Scientist: How does a small helical binder hold a surface that mixes greasy methionine and tryptophan side chains with charges of both signs and exposed backbone? That is the problem at this site on an ABM domain-containing protein from Pseudomonadota.

The target sequence is: MTEAIEVTTFRLNGRSCAEFVAANADIDAWLRRQPGFLSRRIAERDDGTIVDVLIWASAEAGRNAAGGIMTEMGQSPVHTMIDQRTVDWTVAPVRHSIV

The starting minibinder is: SKLTKEQFEEAMELFEEILDEYLKNPNEQAEFYIQRGRSFLEHGSADAAAGAVFKALERDPDNPKIAKLLEVLEQ

The predicted pose of the binder on its target:
Amino acid sequence: MTEAIEVTTFRLNGRSCAEFVAANADIDAWLRRQPGFLSRRIAERDDGTIVDVLIWASAEAGRNAAGGIMTEMGQSPVHTMIDQRTVDWTVAPVRHSIV
Amino acid sequence: SKLTKEQFEEAMELFEEILDEYLKNPNEQAEFYIQRGRSFLEHGSADAAAGAVFKALERDPDNPKIAKLLEVLEQ
């Protein structure tokens, strides 16, 4: 099994990164329960673009969670904080990592 | 009858290469955005739904699931 990286970039609808991070408490708890979840990093670029990076034990685990979040956490306020027109979603296998 | 450890590891590497190519498929990215669009419609978030449908159209403009979502949004 090869780990996978899931990178999602987006702009927020008039909300700060700090507000978005705080709103993610429920999502973080849900993620910890997902098979194959390894880690999450939320970063903010100088232009305000959010870079949300997850590491999964496999690409299948990431794909399943990407679907499950909308069915199980679809009412989360985080989704409407995101300008959906600006979302770019990518999943790729990890080819190299060091600790 | 049993795979050697090396044969198993080679089979798993090949499987992972197939999954990688599948995930780079633009149609799968469109399904990601389509699912979001449906969820936003179900929760009454028409503006978010329109945004997700826009992203789905970028990836797979001829997908019939998108046409159906557009019909709902135009109501």
């Amino acid at each position: 099994m090869t780990e996978a990286i899931e990178v999602t970039t987006f702009r927020l609808n008039g909300r700060s990164c700090a507000e978005f991070v705080a709103a993610n408490a429920d999502i973080d708890a849900w993620l910890r329960r997902q098979p194959g979840f390894l880690s999450r990093r939320i970063a903010e670029r100088d232009d305000g673009t959010i870079v949300d990076v997850l590491i999964w034990a496999s690409a299948e685990a990431g794909r399943n969670a990407a679907g499950g979040i909308m069915t199980e956490m679809g009412q989360s306020p985080v989704h409407t904080m995101i300008d959906q027109r600006t979302v770019d979603w990518t999943v790729a296998p990890v080819r190299h990592s060091i600790v | 009858s049993k795979l050697t450890k090396e044969q198993f590891e080679e089979a798993m590497e090949l499987f992972e290469e197939i999954l990688d190519e599948y995930l780079k498929n633009p149609n799968e990215q469109a399904e990601f955005y389509i699912q979001r669009g449906r969820s936003f419609l179900e929760h009454g978030s028409a503006d978010a739904a329109a945004g997700a449908v826009f992203k789905a159209l970028e990836r797979d403009p001829d997908n019939p699931k998108i046409a159906k979502l557009l019909e709902v949004l135009e109501q």

Colleague: The structures and changes in binding described here are predictions, not measurements. At the start, binder helix 2 supplies most contacts, including those with the target's M70 and W89, while helix 3 reaches the target's R85, V87 and D88. Each variant is compared with the working design, the best one so far.

Scientist: What happens with R36I in helix 2 and G51H in helix 3?

Colleague: The pair underperforms in silico and is dropped. Binder R36 lies against target M70 and hydrogen-bonds to target Q84, while G51 only grazes the target's Q84 and R85. Isoleucine cannot make that hydrogen bond, but the variant has no reliable pose, and either substitution could be responsible.

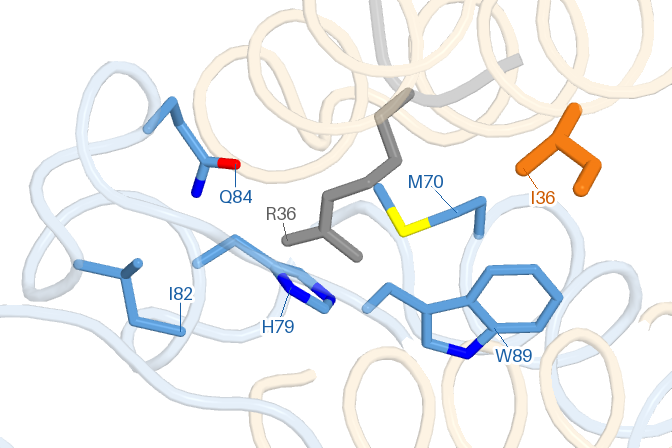
R36I overlaid on the earlier pose, with the old side chain gray, the new one orange, and target M70, H79, Q84 and W89 blue. Here and below, any dashes link polar atoms that lie close in one sampled model; the text goes by what most predictions agree on, which may be fewer bonds.

Scientist: What about A52Q with K55Y, both in helix 3?

Colleague: This variant also underperforms, so the start stays. A52 hardly reaches target Q84, but K55 rests on the target's R85, hydrogen-bonds to its V87 backbone and forms a salt bridge with its D88. The new contacts are uncertain, though losing a positive charge beside D88 may contribute.

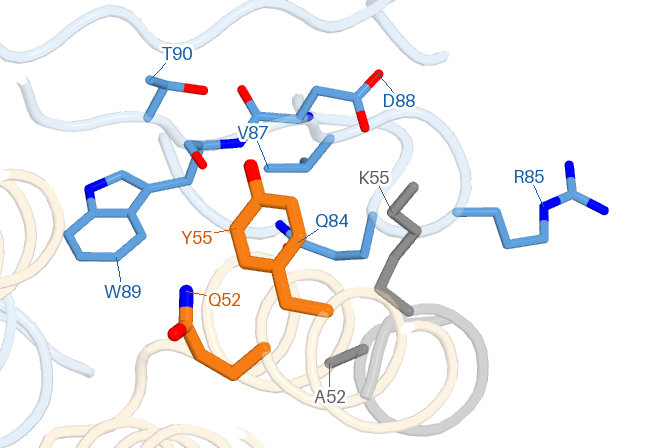
K55Y and A52Q overlaid on the earlier pose, near target Q84, R85, V87 and D88.

Scientist: And R36F alone?

Colleague: It underperforms in silico and is set aside. The model cannot place this variant with confidence. Phenylalanine could in principle cover target M70, so I infer that grease alone falls short of arginine's combination of a flexible stem and a polar tip.

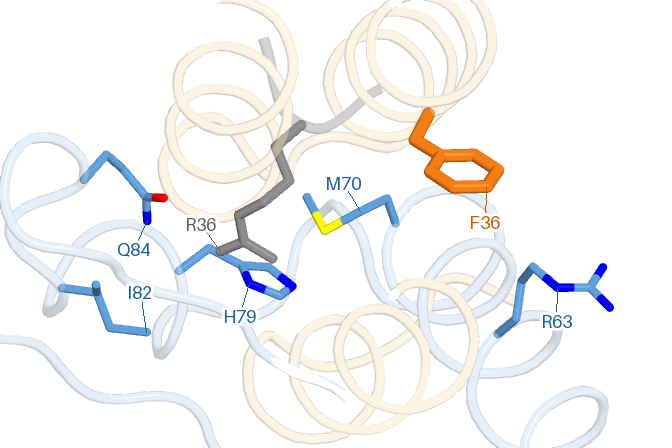
R36F overlaid on the earlier pose, among target M70, H79 and Q84.

Scientist: How does R59K in helix 3 fare?

Colleague: It outperforms the start by a wide margin in silico and becomes the working design. R59 has no steady target contact, and K59 only brushes target D88, while binder K55 loses its salt bridge to that residue. These contacts don't explain so large a gain.

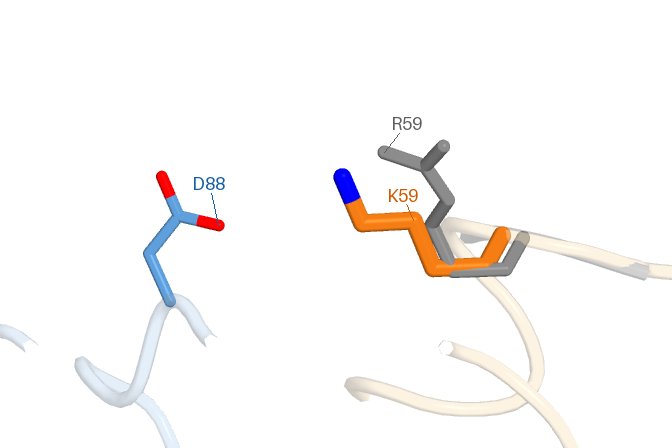
R59K beside target D88.

Scientist: What does Q29V do in helix 2?

Colleague: It underperforms, and Q29 stays. Both side chains lie against target W89, but binder R36 loses its hydrogen bond to target Q84 in the variant. The cost may therefore be indirect, perhaps a shift in how the helix sits.

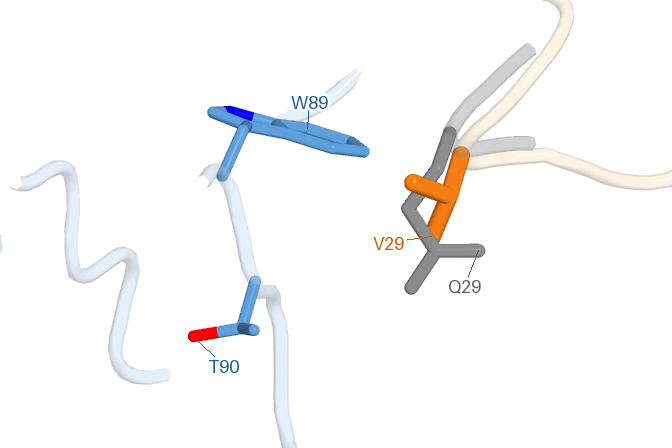
Q29V beside target W89 and T90.

Scientist: Further along that helix, what about F40Q?

Colleague: That underperforms badly in silico and is rejected. F40 nestles against the target's M70, H79 and Q84, whereas the glutamine variant finds no dependable pose. A polar amide is probably a poor replacement for nonpolar surface on this patch.

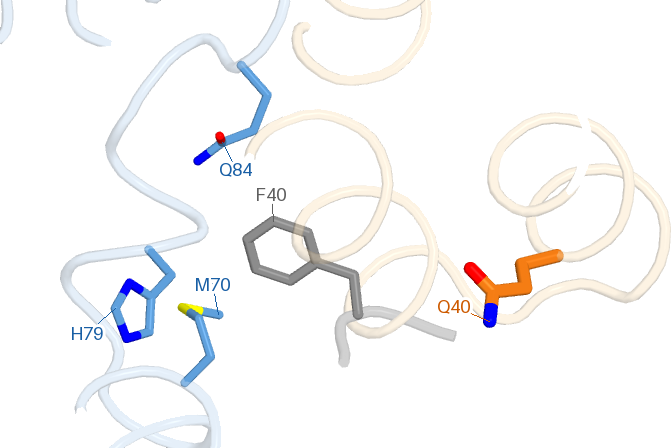
F40Q overlaid on the earlier pose, with target M70, H79 and Q84.

Scientist: Suppose helix 3 takes G51H and F54E together.

Colleague: The working design far outperforms that variant, so neither is kept. G51 skims the target's Q84 and R85, and F54 leans on that same arginine. Histidine may crowd a close approach and glutamate removes a flat packing face, but the new pose is uncertain and the effects cannot be separated.

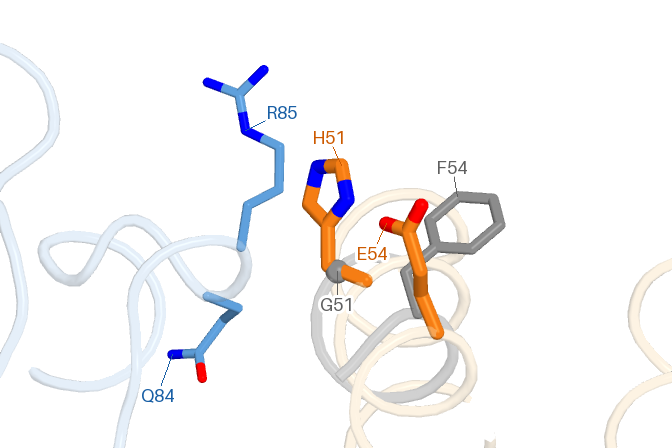
G51H and F54E near target Q84 and R85.

Scientist: And F32I in helix 2?

Colleague: It underperforms heavily in silico, so F32 remains. The ring sits against the target's A66 and W89, and with isoleucine no convincing arrangement emerges. Since both residues are hydrophobic, the ring's shape and reach seem to matter.

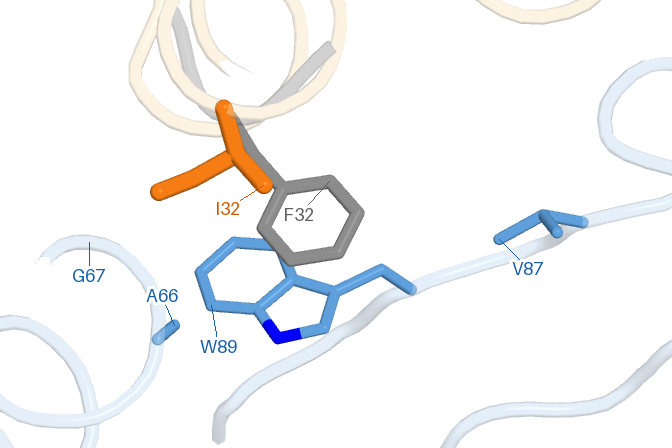
F32I among target A66, G67, V87 and W89.

Scientist: What comes of F54W with P64E in helix 4?

Colleague: Together they outperform the working design in silico, and both carry forward. W54 covers target R85 as F54 does, and position 64 has no steady target contact either way. Elsewhere, binder E74 gains a salt bridge with R85, while binder Q35 loses its packing and backbone hydrogen bond with target G67. The new bridge may help, but neither substitution can take the credit alone.

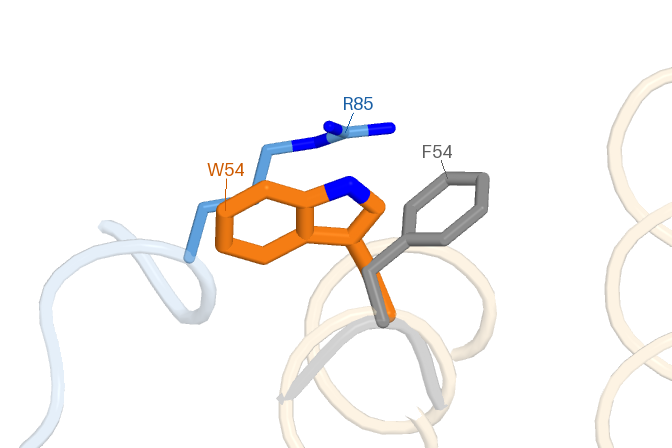
F54W beside target R85.

Scientist: How about Y33E, R36F and E74R?

Colleague: This trio underperforms by a long way and is discarded. Y33 hydrogen-bonds to the target backbone at V87 and W89, R36 lies on target M70, and E74 pairs with target R85. The variant's placement is unresolved, but it plausibly disturbs all three, with R74 bringing a like charge toward R85.

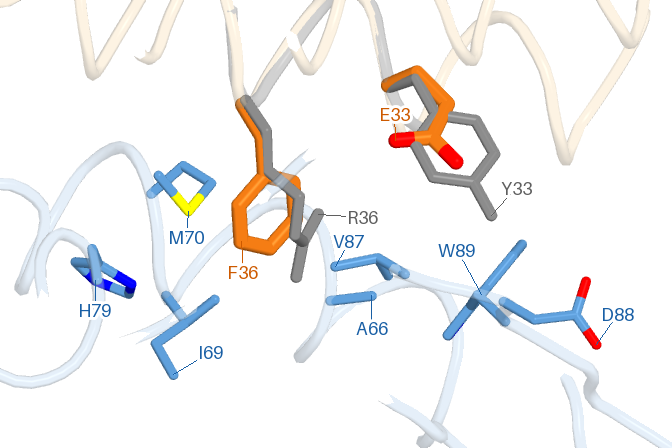
R36F and Y33E overlaid on the earlier pose, near target M70, V87 and W89.

Scientist: What if W54F restores the phenylalanine, alongside K55R?

Colleague: That outperforms in silico and becomes the working design. Either ring at 54 rests on target R85. R55 keeps lysine's contacts with the target's R85 and V87 backbone, and adds packing on V87 and a salt bridge to target D88. Arginine's broad, charged tip may serve backbone and carboxylate at once, although its effect isn't isolated.

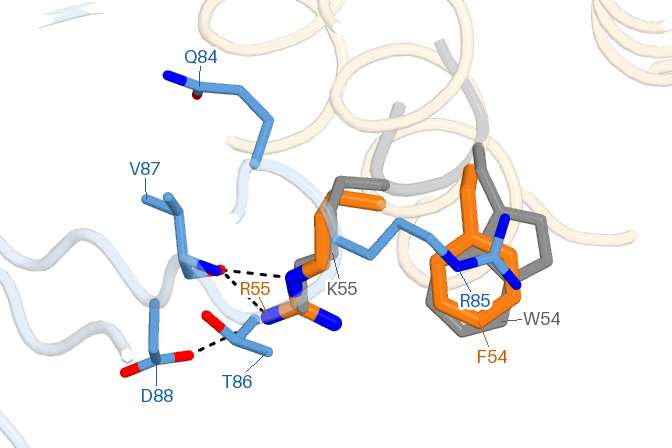
K55R and W54F with target R85, V87 and D88.

Scientist: What is the result of Y33W, R36Y and F40Q?

Colleague: The variant underperforms severely and is left behind, with no trustworthy pose. It replaces Y33 and R36, both hydrogen-bonded to target backbone, the latter now at A66. It also removes the ring lying on the target's M70, H79 and Q84. F40Q is very costly alone, so this says little about the other two.

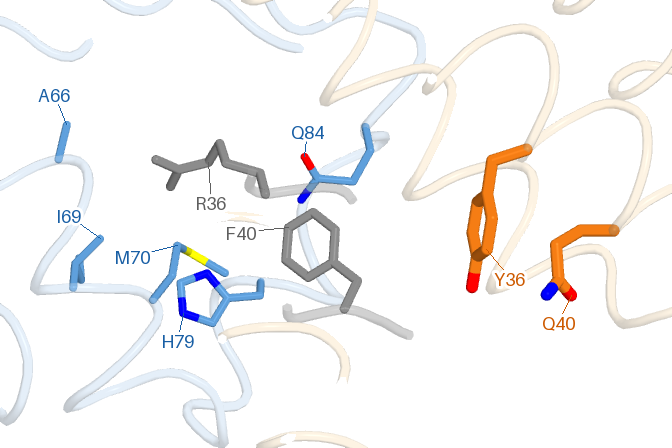
R36Y and F40Q overlaid on the earlier pose, near target A66, M70, H79 and Q84.

Scientist: And F32L with G51L?

Colleague: They greatly underperform in silico, and neither is retained. The new contacts are unclear. Leucine at 32 may, like isoleucine, fail to match the ring's fit against the target's A66 and W89, while at 51 it adds bulk close to the target's Q84 and R85.

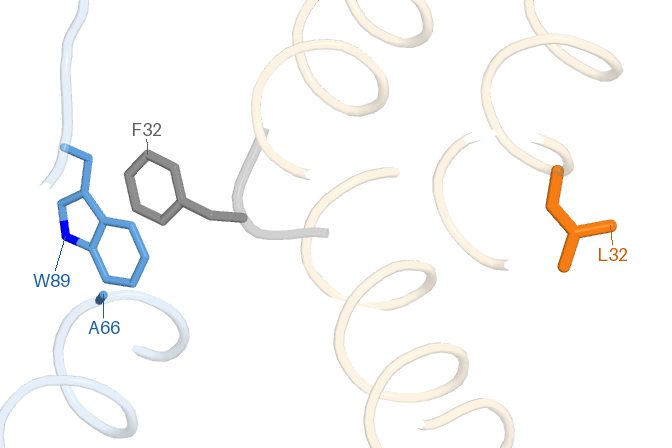
F32L overlaid on the earlier pose, beside target A66 and W89.

Scientist: What do R36E and E74D give?

Colleague: A variant that underperforms sharply, leaving the working design unchanged. It cannot be positioned reliably. Glutamate cannot donate R36's hydrogen bond to the backbone of target A66, and the shorter aspartate may struggle to reach target R85.

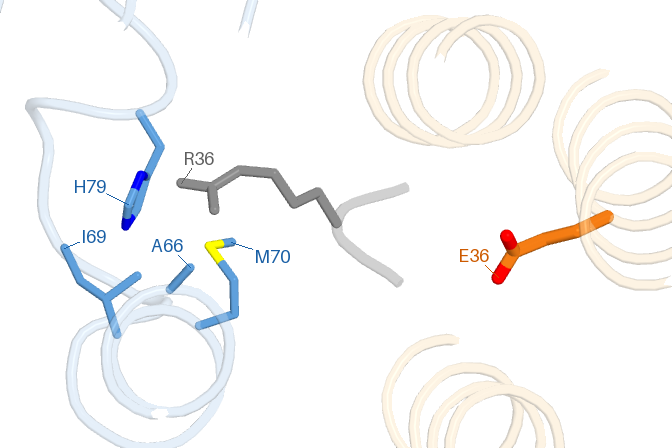
R36E overlaid on the earlier pose, with target A66, I69, M70 and H79.

Scientist: Consider F40L and H43Y in helix 2, with S45N in the following loop.

Colleague: These outperform the working design in silico, and all three are kept. L40 retains the target's H79 and Q84 but gives up M70. Y43 lies on the target's G74 and Q75 as histidine does, and N45 reaches target T80, where serine has no steady contact. Binder R36 also regains its hydrogen bond to Q84. Position 40 apparently tolerates a smaller nonpolar residue in this company, but the gain belongs to the set.

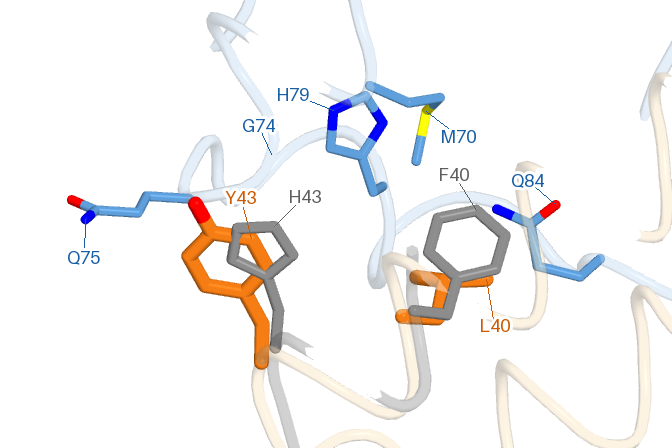
F40L and H43Y among target M70, G74, Q75, H79 and Q84.

Scientist: How do E28D and R36I compare?

Colleague: They underperform by a large margin and are not adopted. E28, in helix 2, touches the target's R63 and W89 and forms a salt bridge with R63. No clear pose results, but aspartate may be too short, and isoleucine lacks the polar tip that R36 offers target Q84.

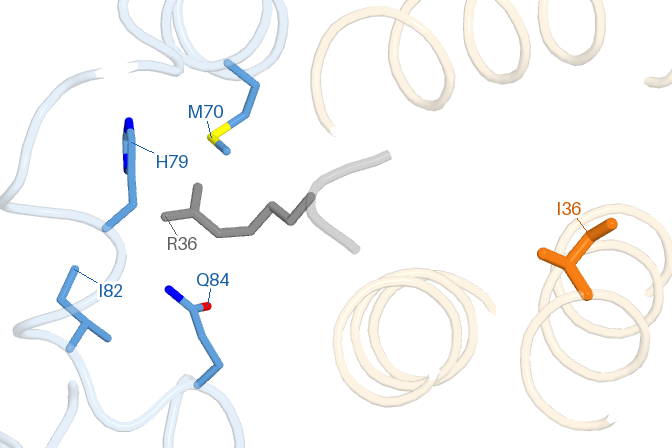
R36I overlaid on the earlier pose, near target M70, H79, I82 and Q84.

Scientist: What about E28W, G51D and F54W?

Colleague: In silico the combination underperforms, so it is dropped. W28 still touches target R63 but loses the salt bridge, and W54 stays on target R85. D51 gains a bridge to R85, yet sits near the like charge of target D83. Binder R36 trades target Q84 for the A66 backbone, N45 leaves target T80, and F32 picks up target V87. The losses and repulsion seem to outweigh the new contacts.

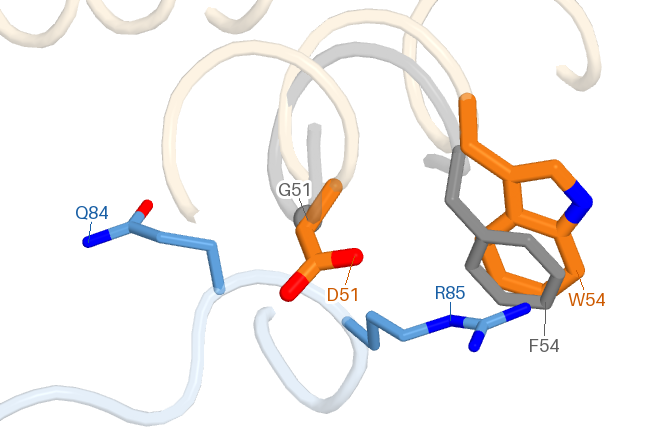
G51D and F54W beside target Q84 and R85.

Scientist: And R36N with L40F?

Colleague: That pair strongly underperforms in silico and is rejected, with its pose in doubt. R36 spans the target's M70 and Q84, and L40 meets its H79 and Q84. Since earlier working designs accommodate F40, I suspect asparagine's short reach, though the pair doesn't isolate it.

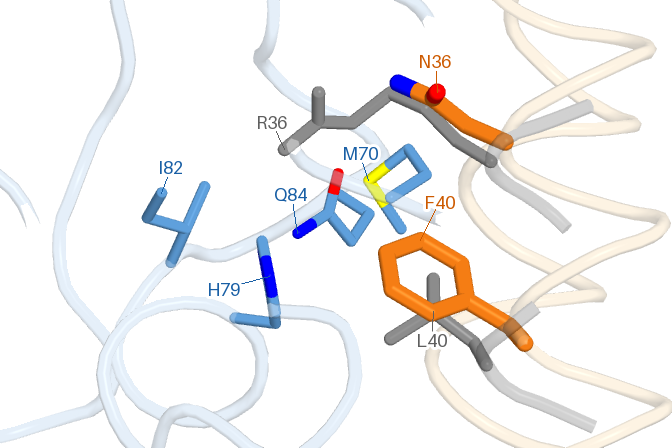
L40F and R36N with target M70, H79, I82 and Q84.

Scientist: Which design comes out best overall?

Colleague: The one carrying F40L, H43Y, S45N, K55R, R59K and P64E. It far outperforms the start in silico, and its interface is predicted with confidence.

Its sequence is: SKLTKEQFEEAMELFEEILDEYLKNPNEQAEFYIQRGRSLLEYGNADAAAGAVFRALEKDPDNEKIAKLLEVLEQ

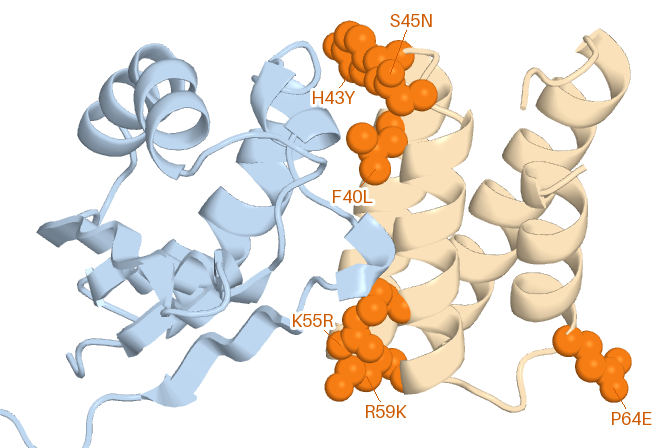
The final complex, with the target pale blue, the binder pale orange and side chains that differ from the start as orange spheres.

Scientist: So what does this target want from a binder?

Colleague: On helix 2, the predictions favor an aromatic F32 against target A66 and W89, a long R36 spanning target M70 and Q84, and a nonpolar residue at 40 against target H79. Around these, E28 pairs with target R63, while Q29, Y33 and S39 hydrogen-bond to target backbone. Y43 and the loop's N45 cover the target's G74, Q75 and T80.

Beyond that, they favor a ring at 54 and an acidic E74 around target R85, with R55 engaging the target's V87 and D88. Lysine is preferred to arginine at 59, for unclear reasons. They disfavor aliphatic replacements at 32, glutamine at 40 and valine at 29. Every variant that replaces R36 or enlarges G51 also underperforms, so both are best left alone, though most of the evidence at 36, and all of it at 51, comes from combined substitutions.